The target is a bacterial CopC domain-containing protein.

Target sequence: MQFMRMTGQALSIGLILSVLSVQALGHSALKGSFPAKGSELNVRPDTISLEFNGPVRLVKFELTVGGNKISTDFLAAAEPLGSYEISVGESSIGQFEADFSIIGADGHLVRDTLSFSVK

Starting binder sequence: NEDEELDEFLQMILIILLFILTRLIQIENRLRAQGGGGENSALLKIVIKIKEKIQEIIDKIIEIIWEIDERMERRARARRASGESGEDEEEAQ

All structures and outcomes here are computed rather than measured, so real binding may differ.

## Round 1

What do L14F, E63W and E87F do to the starting binder?

They are predicted to be deleterious and are dropped. Neither version can be placed reliably on the target, so contacts cannot explain why.

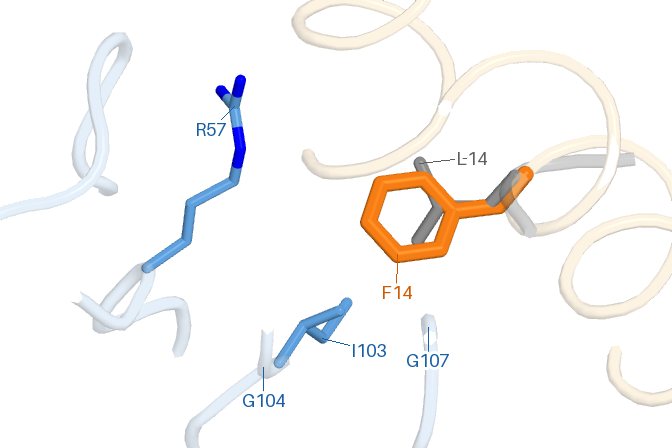
L14F, with the old binder overlaid on the new pose, shows the old side chain in gray, the new in orange, and target R57, I103, G104 and G107 in blue. These views use one predicted model apiece and draw its polar contacts as dashes; the description keeps to bonds found in a majority of the models.

## Round 2

How does the starting binder respond to D59N, D69Q and R80A?

Predicted affinity rises sharply, and all three are kept. The binder now has a well-defined pose, in which Q69 on helix 2 hydrogen-bonds to target H108 and the backbone of G107 and L109. Glutamine reaches farther than aspartate and can donate hydrogen bonds, which may suit this site. N59 and A80 make no stable contact, though no mutation is tested alone.

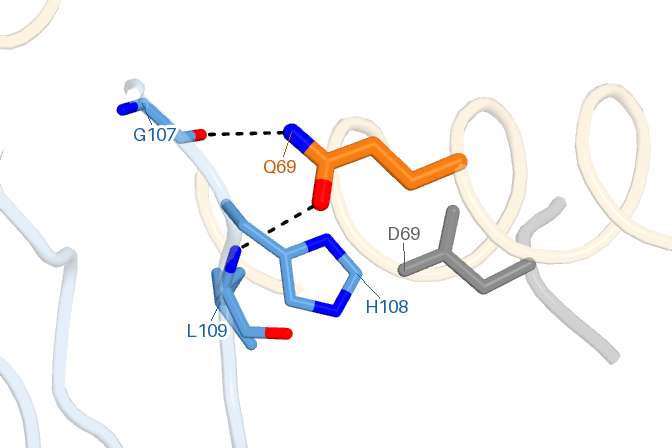
D69Q beside target G107, H108 and L109.

## Round 3

What follows from L44V and I62V?

The pair is predicted to be beneficial and carries forward. Where I62 touched target V59, the smaller V62 also reaches K60 and L109, perhaps letting helix 2 settle closer. In the shifted pose, binder L21 meets target A76, binder K51 meets L75, and binder Q55 hydrogen-bonds to the V59 backbone. Position 44 has no lasting contact either way.

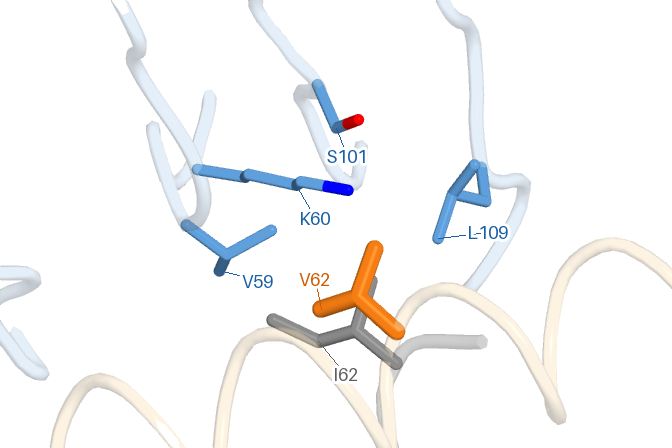
I62V among target V59, K60, S101 and L109.

## Round 4

How do binder mutations I25R, K51M and K60P fare?

Predicted affinity rises, making this the best design so far. Unlike isoleucine, R25 on helix 1 lies against target L75 and hydrogen-bonds to the backbone of L75 and A76, a plausible use of arginine's reach. M51 retains lysine's contact with L75, binder position 60 stays unengaged, and binder L18 gains target V59 as the pose moves. The individual contributions cannot be separated.

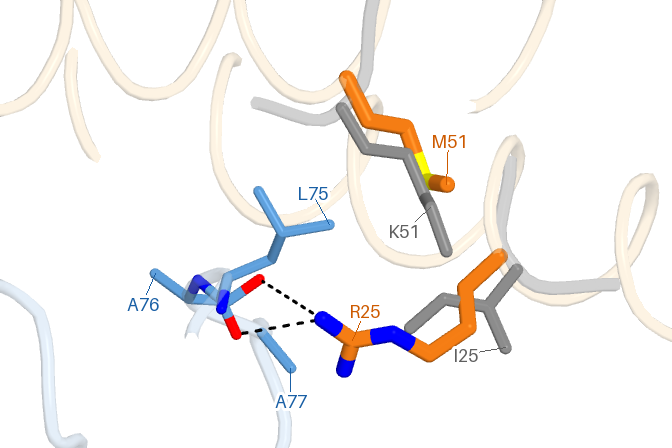
I25R and K51M near target L75, A76 and A77, with the old binder overlaid on the new pose.

## Round 5

What happens with F19M, G86N and E89R?

They are predicted to be neutral and are not kept. F19 rests against target A78, whereas methionine only grazes it, suggesting that the ring is dispensable. Positions 86 and 89 make no stable contact before or after.

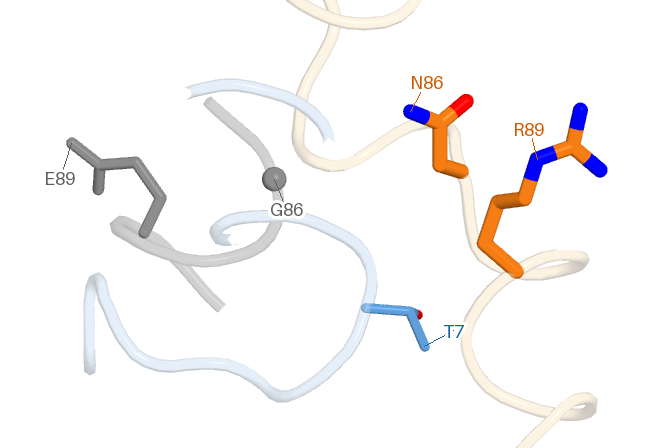
E89R and G86N with target T7, the old binder overlaid on the new pose.

## Round 6

Do T22S, W66F and E89D change anything?

Predicted affinity falls, so the round 4 design stands. S22 loses threonine's hydrogen bond to the target A78 backbone, while F66 still meets target L109 and R111, and position 89 stays unengaged. Binder Q55 and I58 gain target A76, but binder I15, L18 and F19 lose R57, A77 and A78, respectively. A loosened helix 1 may account for the decline.

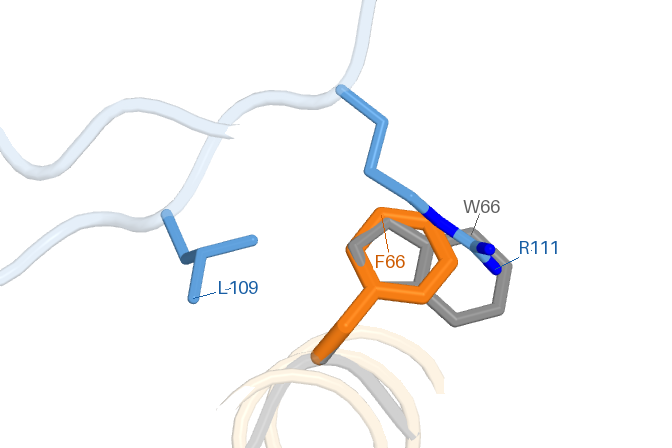
W66F beside target L109 and R111.

## Round 7

What is the effect of E52R and R77Y?

Predicted affinity holds steady, and neither is adopted. Position 52 only brushes target L75 with either charge. Y77 gives up arginine's contact with target L17, which therefore seems to matter little.

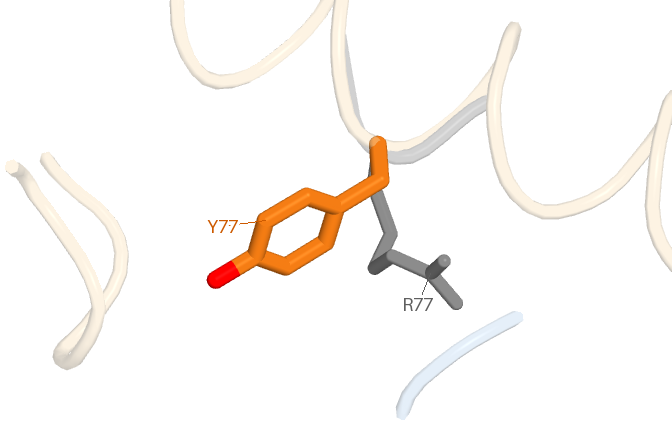
R77Y, with the old binder overlaid on the new pose and no target residue near enough to draw.

## Round 8

Where do R25K, E84H and E89M lead?

The set is predicted to be neutral and is left behind. K25 still touches target L75 but lacks arginine's backbone hydrogen bonds. Binder T22 and M51 also lose their contacts, and L21 trades target A76 for L75. H84 loses a faint touch on target S12, and position 89 remains free. The contacts do not explain why these losses are tolerated.

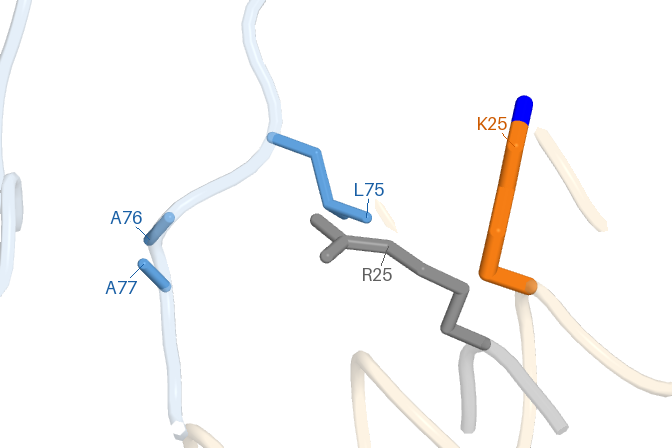
R25K near target L75, A76 and A77.

## Round 9

How does the binder take L14H and S85T?

Predicted affinity falls, and both are discarded. L14 skims target I103, whereas H14 leans on target V59 and binder L18 loses its contact there. A polar ring may be a poor substitute for leucine against valine. Position 85 has no steady partner in either version.

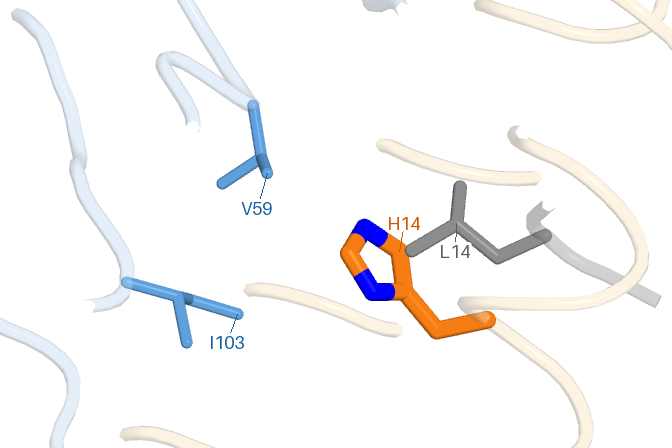
L14H with target V59 and I103.

## Round 10

What comes of L21F, I65W and R77Q?

They are predicted to be strongly deleterious and are rejected. F21 adds target L75 to its A76 contact, W65 adds target I103 to L109, and Q77 lets go of target L17. As the pose shifts, binder Q11 loses its hold on target G107, and binder I15 leaves R57. The larger rings may pry helix 1 away, though neither is tested separately.

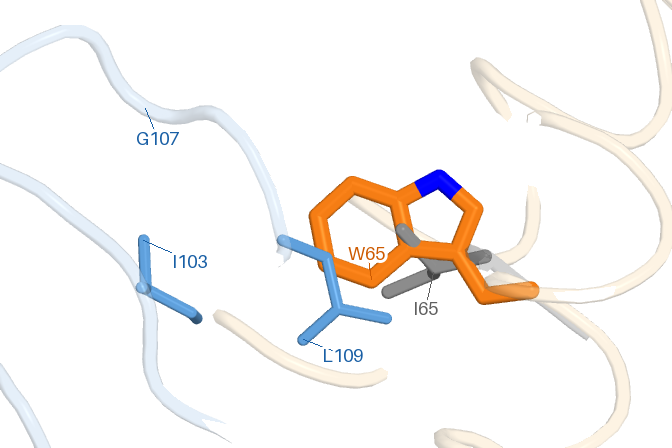
I65W beside target I103, G107 and L109.

## Round 11

Do I15F and E84H make a difference?

Predicted affinity is essentially unchanged, so neither is retained. F15 only grazes target R57, where isoleucine sat closely, and H84 loses a marginal contact with target S12. Neither contact appears decisive.

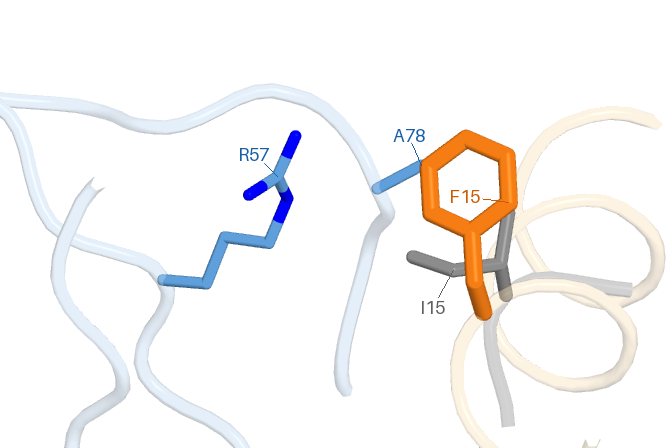
I15F near target R57 and A78.

## Round 12

What about I15E, I58A and R77A?

These are predicted to be neutral and are set aside. E15 hardly reaches target R57 despite its opposite charge. A58 loses a light touch on target V59, and A77 loses target L17. Binder Q11, L18 and F19 also shed some packing, so the contacts leave the steady outcome unexplained.

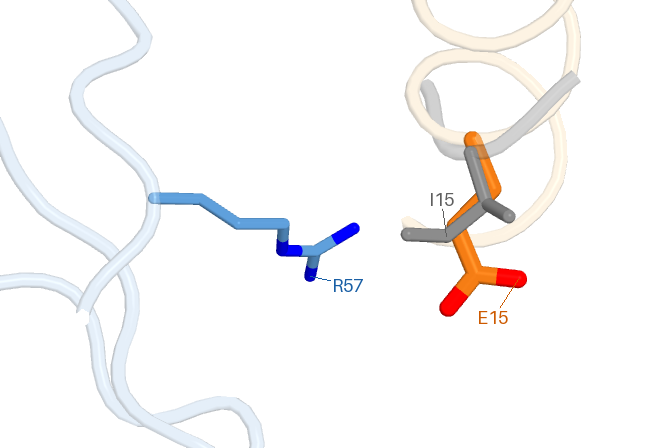
I15E beside target R57.

## Round 13

How do A80R and S85G compare with the best design so far?

Predicted affinity stays level, and the pair is not kept. Neither position engages the target before or after. Since A80R restores the starting residue, the gain in round 2 probably owes little to R80A.

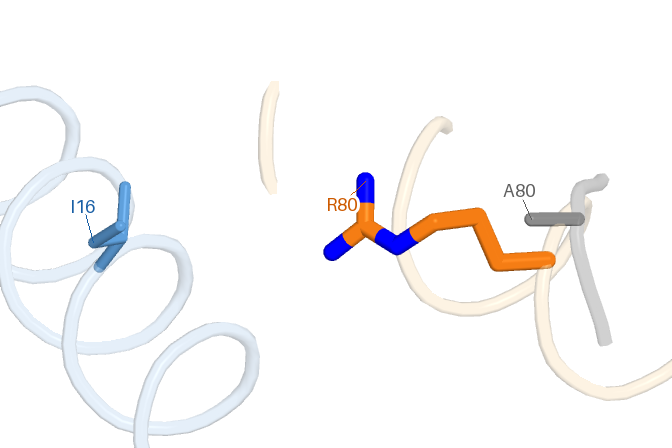
A80R with target I16.

## Round 14

What do F19Q, V62W and Q69Y bring?

Predicted affinity falls steeply, and they are dropped. W62 keeps valine's partners and adds target S101 and I103, with a hydrogen bond to S101. Y69 rests on target L109 but forfeits glutamine's backbone hydrogen bonds, while Q19 scarcely reaches target A78. Binder Q11 and L18 lose target G107 and V59. Extra bulk may be displacing better-fitting interactions.

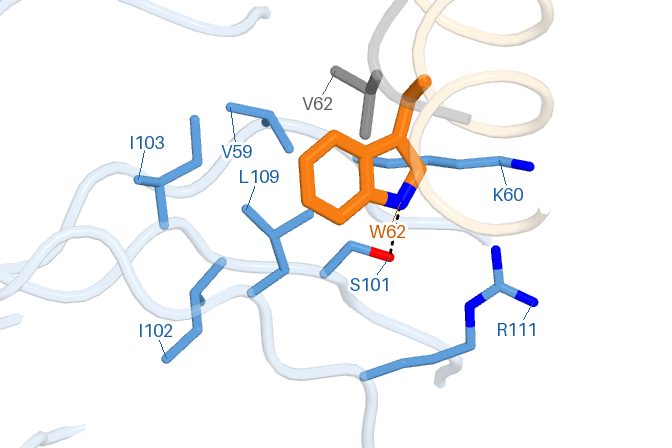
V62W among target V59, K60, S101, I103, L109 and R111.

## Round 15

What results from F19E, E73A and E90K?

The combination is predicted to be neutral and goes no further. E19 retains only a trace of the contact with target A78, A73 loses glutamate's hydrogen bond to target H108, and position 90 stays unengaged. Both interactions seem expendable.

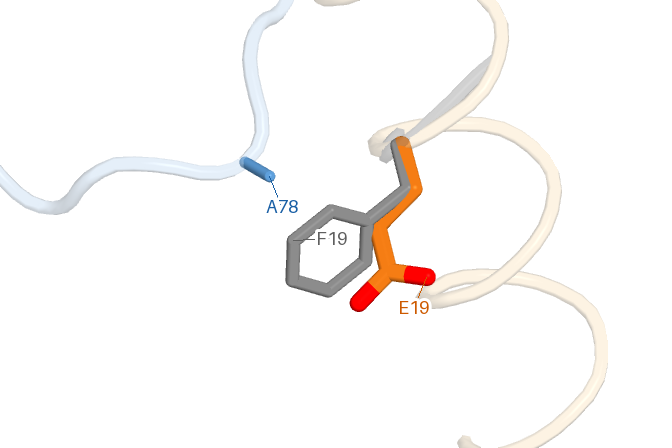
F19E beside target A78.

## Round 16

How do Q55M, V62Y and E89L turn out?

They are predicted to be highly deleterious and are discarded. M55 lies against target F74, L75 and A76 but cannot make glutamine's hydrogen bonds to the V59 and A76 backbone. Y62 keeps valine's partners, and position 89 remains free. Binder L18 loses target V59, while binder T22 and R25 lose hydrogen bonds to A78 and L75. The missing amide, the bulkier position 62, or both could be responsible.

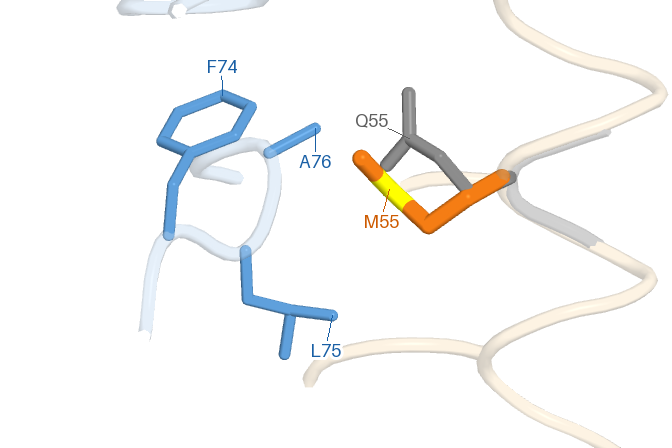
Q55M near target F74, L75 and A76, with the old binder overlaid on the new pose.

## Round 17

What happens with Q11Y, V62W and D88G?

Predicted affinity falls a long way, and none is kept. Y11 swaps a hydrogen bond to the target G107 backbone for contact with L109. W62 spreads onto target S101, V110 and R111, while binder Q69, though unchanged, loses its backbone hydrogen bonds. Position 88 makes no stable contact. Every variant with a ring at 62 fares much worse, suggesting crowding, although other interface mutations always accompany it.

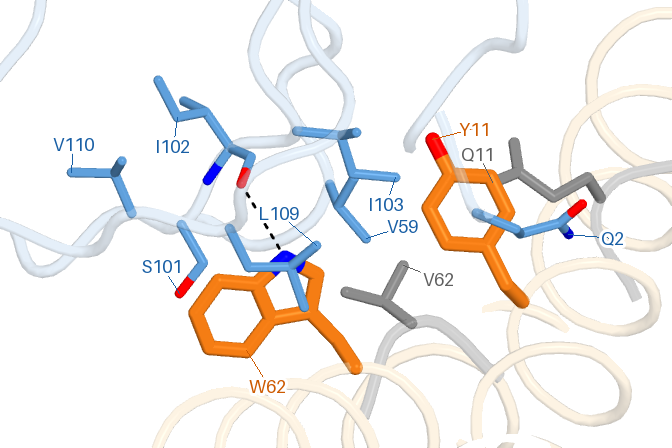
V62W and Q11Y with target residues including V59, S101, I103, L109 and V110.

## What the target wants

The best design overall comes from round 4. It carries I25R, L44V, K51M, D59N, K60P, I62V, D69Q and R80A, with a confidently modelled interface and predicted affinity far above the start.

Final sequence: NEDEELDEFLQMILIILLFILTRLRQIENRLRAQGGGGENSALVKIVIKIMEKIQEIINPIVEIIWEIQERMERRARARAASGESGEDEEEAQ

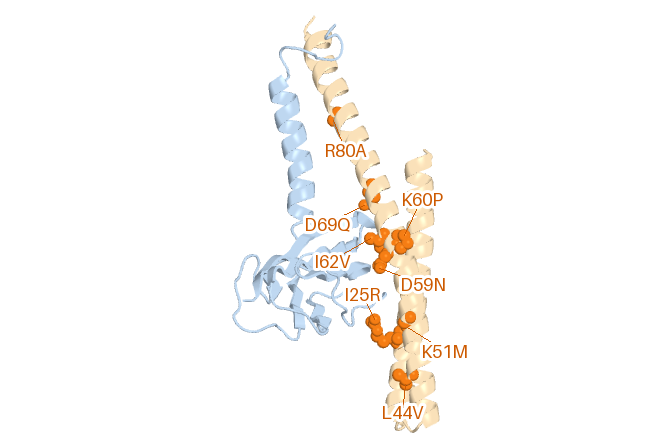
The final complex, with the target pale blue, the binder pale orange, and side chains that differ from the start as orange spheres.

The predictions favor polar side chains that reach the target's backbone: binder Q11 to G107, Q69 to G107 and L109, Q55 to V59 and A76, and T22 to A78. Binder R25 bonds to the loop at L75 and A76, although a lysine variant is tolerated without these bonds or that of T22.

They also favor a compact hydrophobic center, with binder V62 against target V59, K60 and L109. Around it, binder L18, L21 and M51 cover target V59 and the L75 to A78 loop, while binder I65 and W66 cover L109. Binder E63 supplies a negative charge for salt bridges to target K60 and R111.

Binder positions 15, 19, 73 and 77 appear forgiving. The predictions argue against aromatic rings at 62, histidine at 14, added bulk at 21 and 65 together, shrinking 22 and 66 together, and replacing the backbone-binding glutamines, though each warning rests on combined mutations.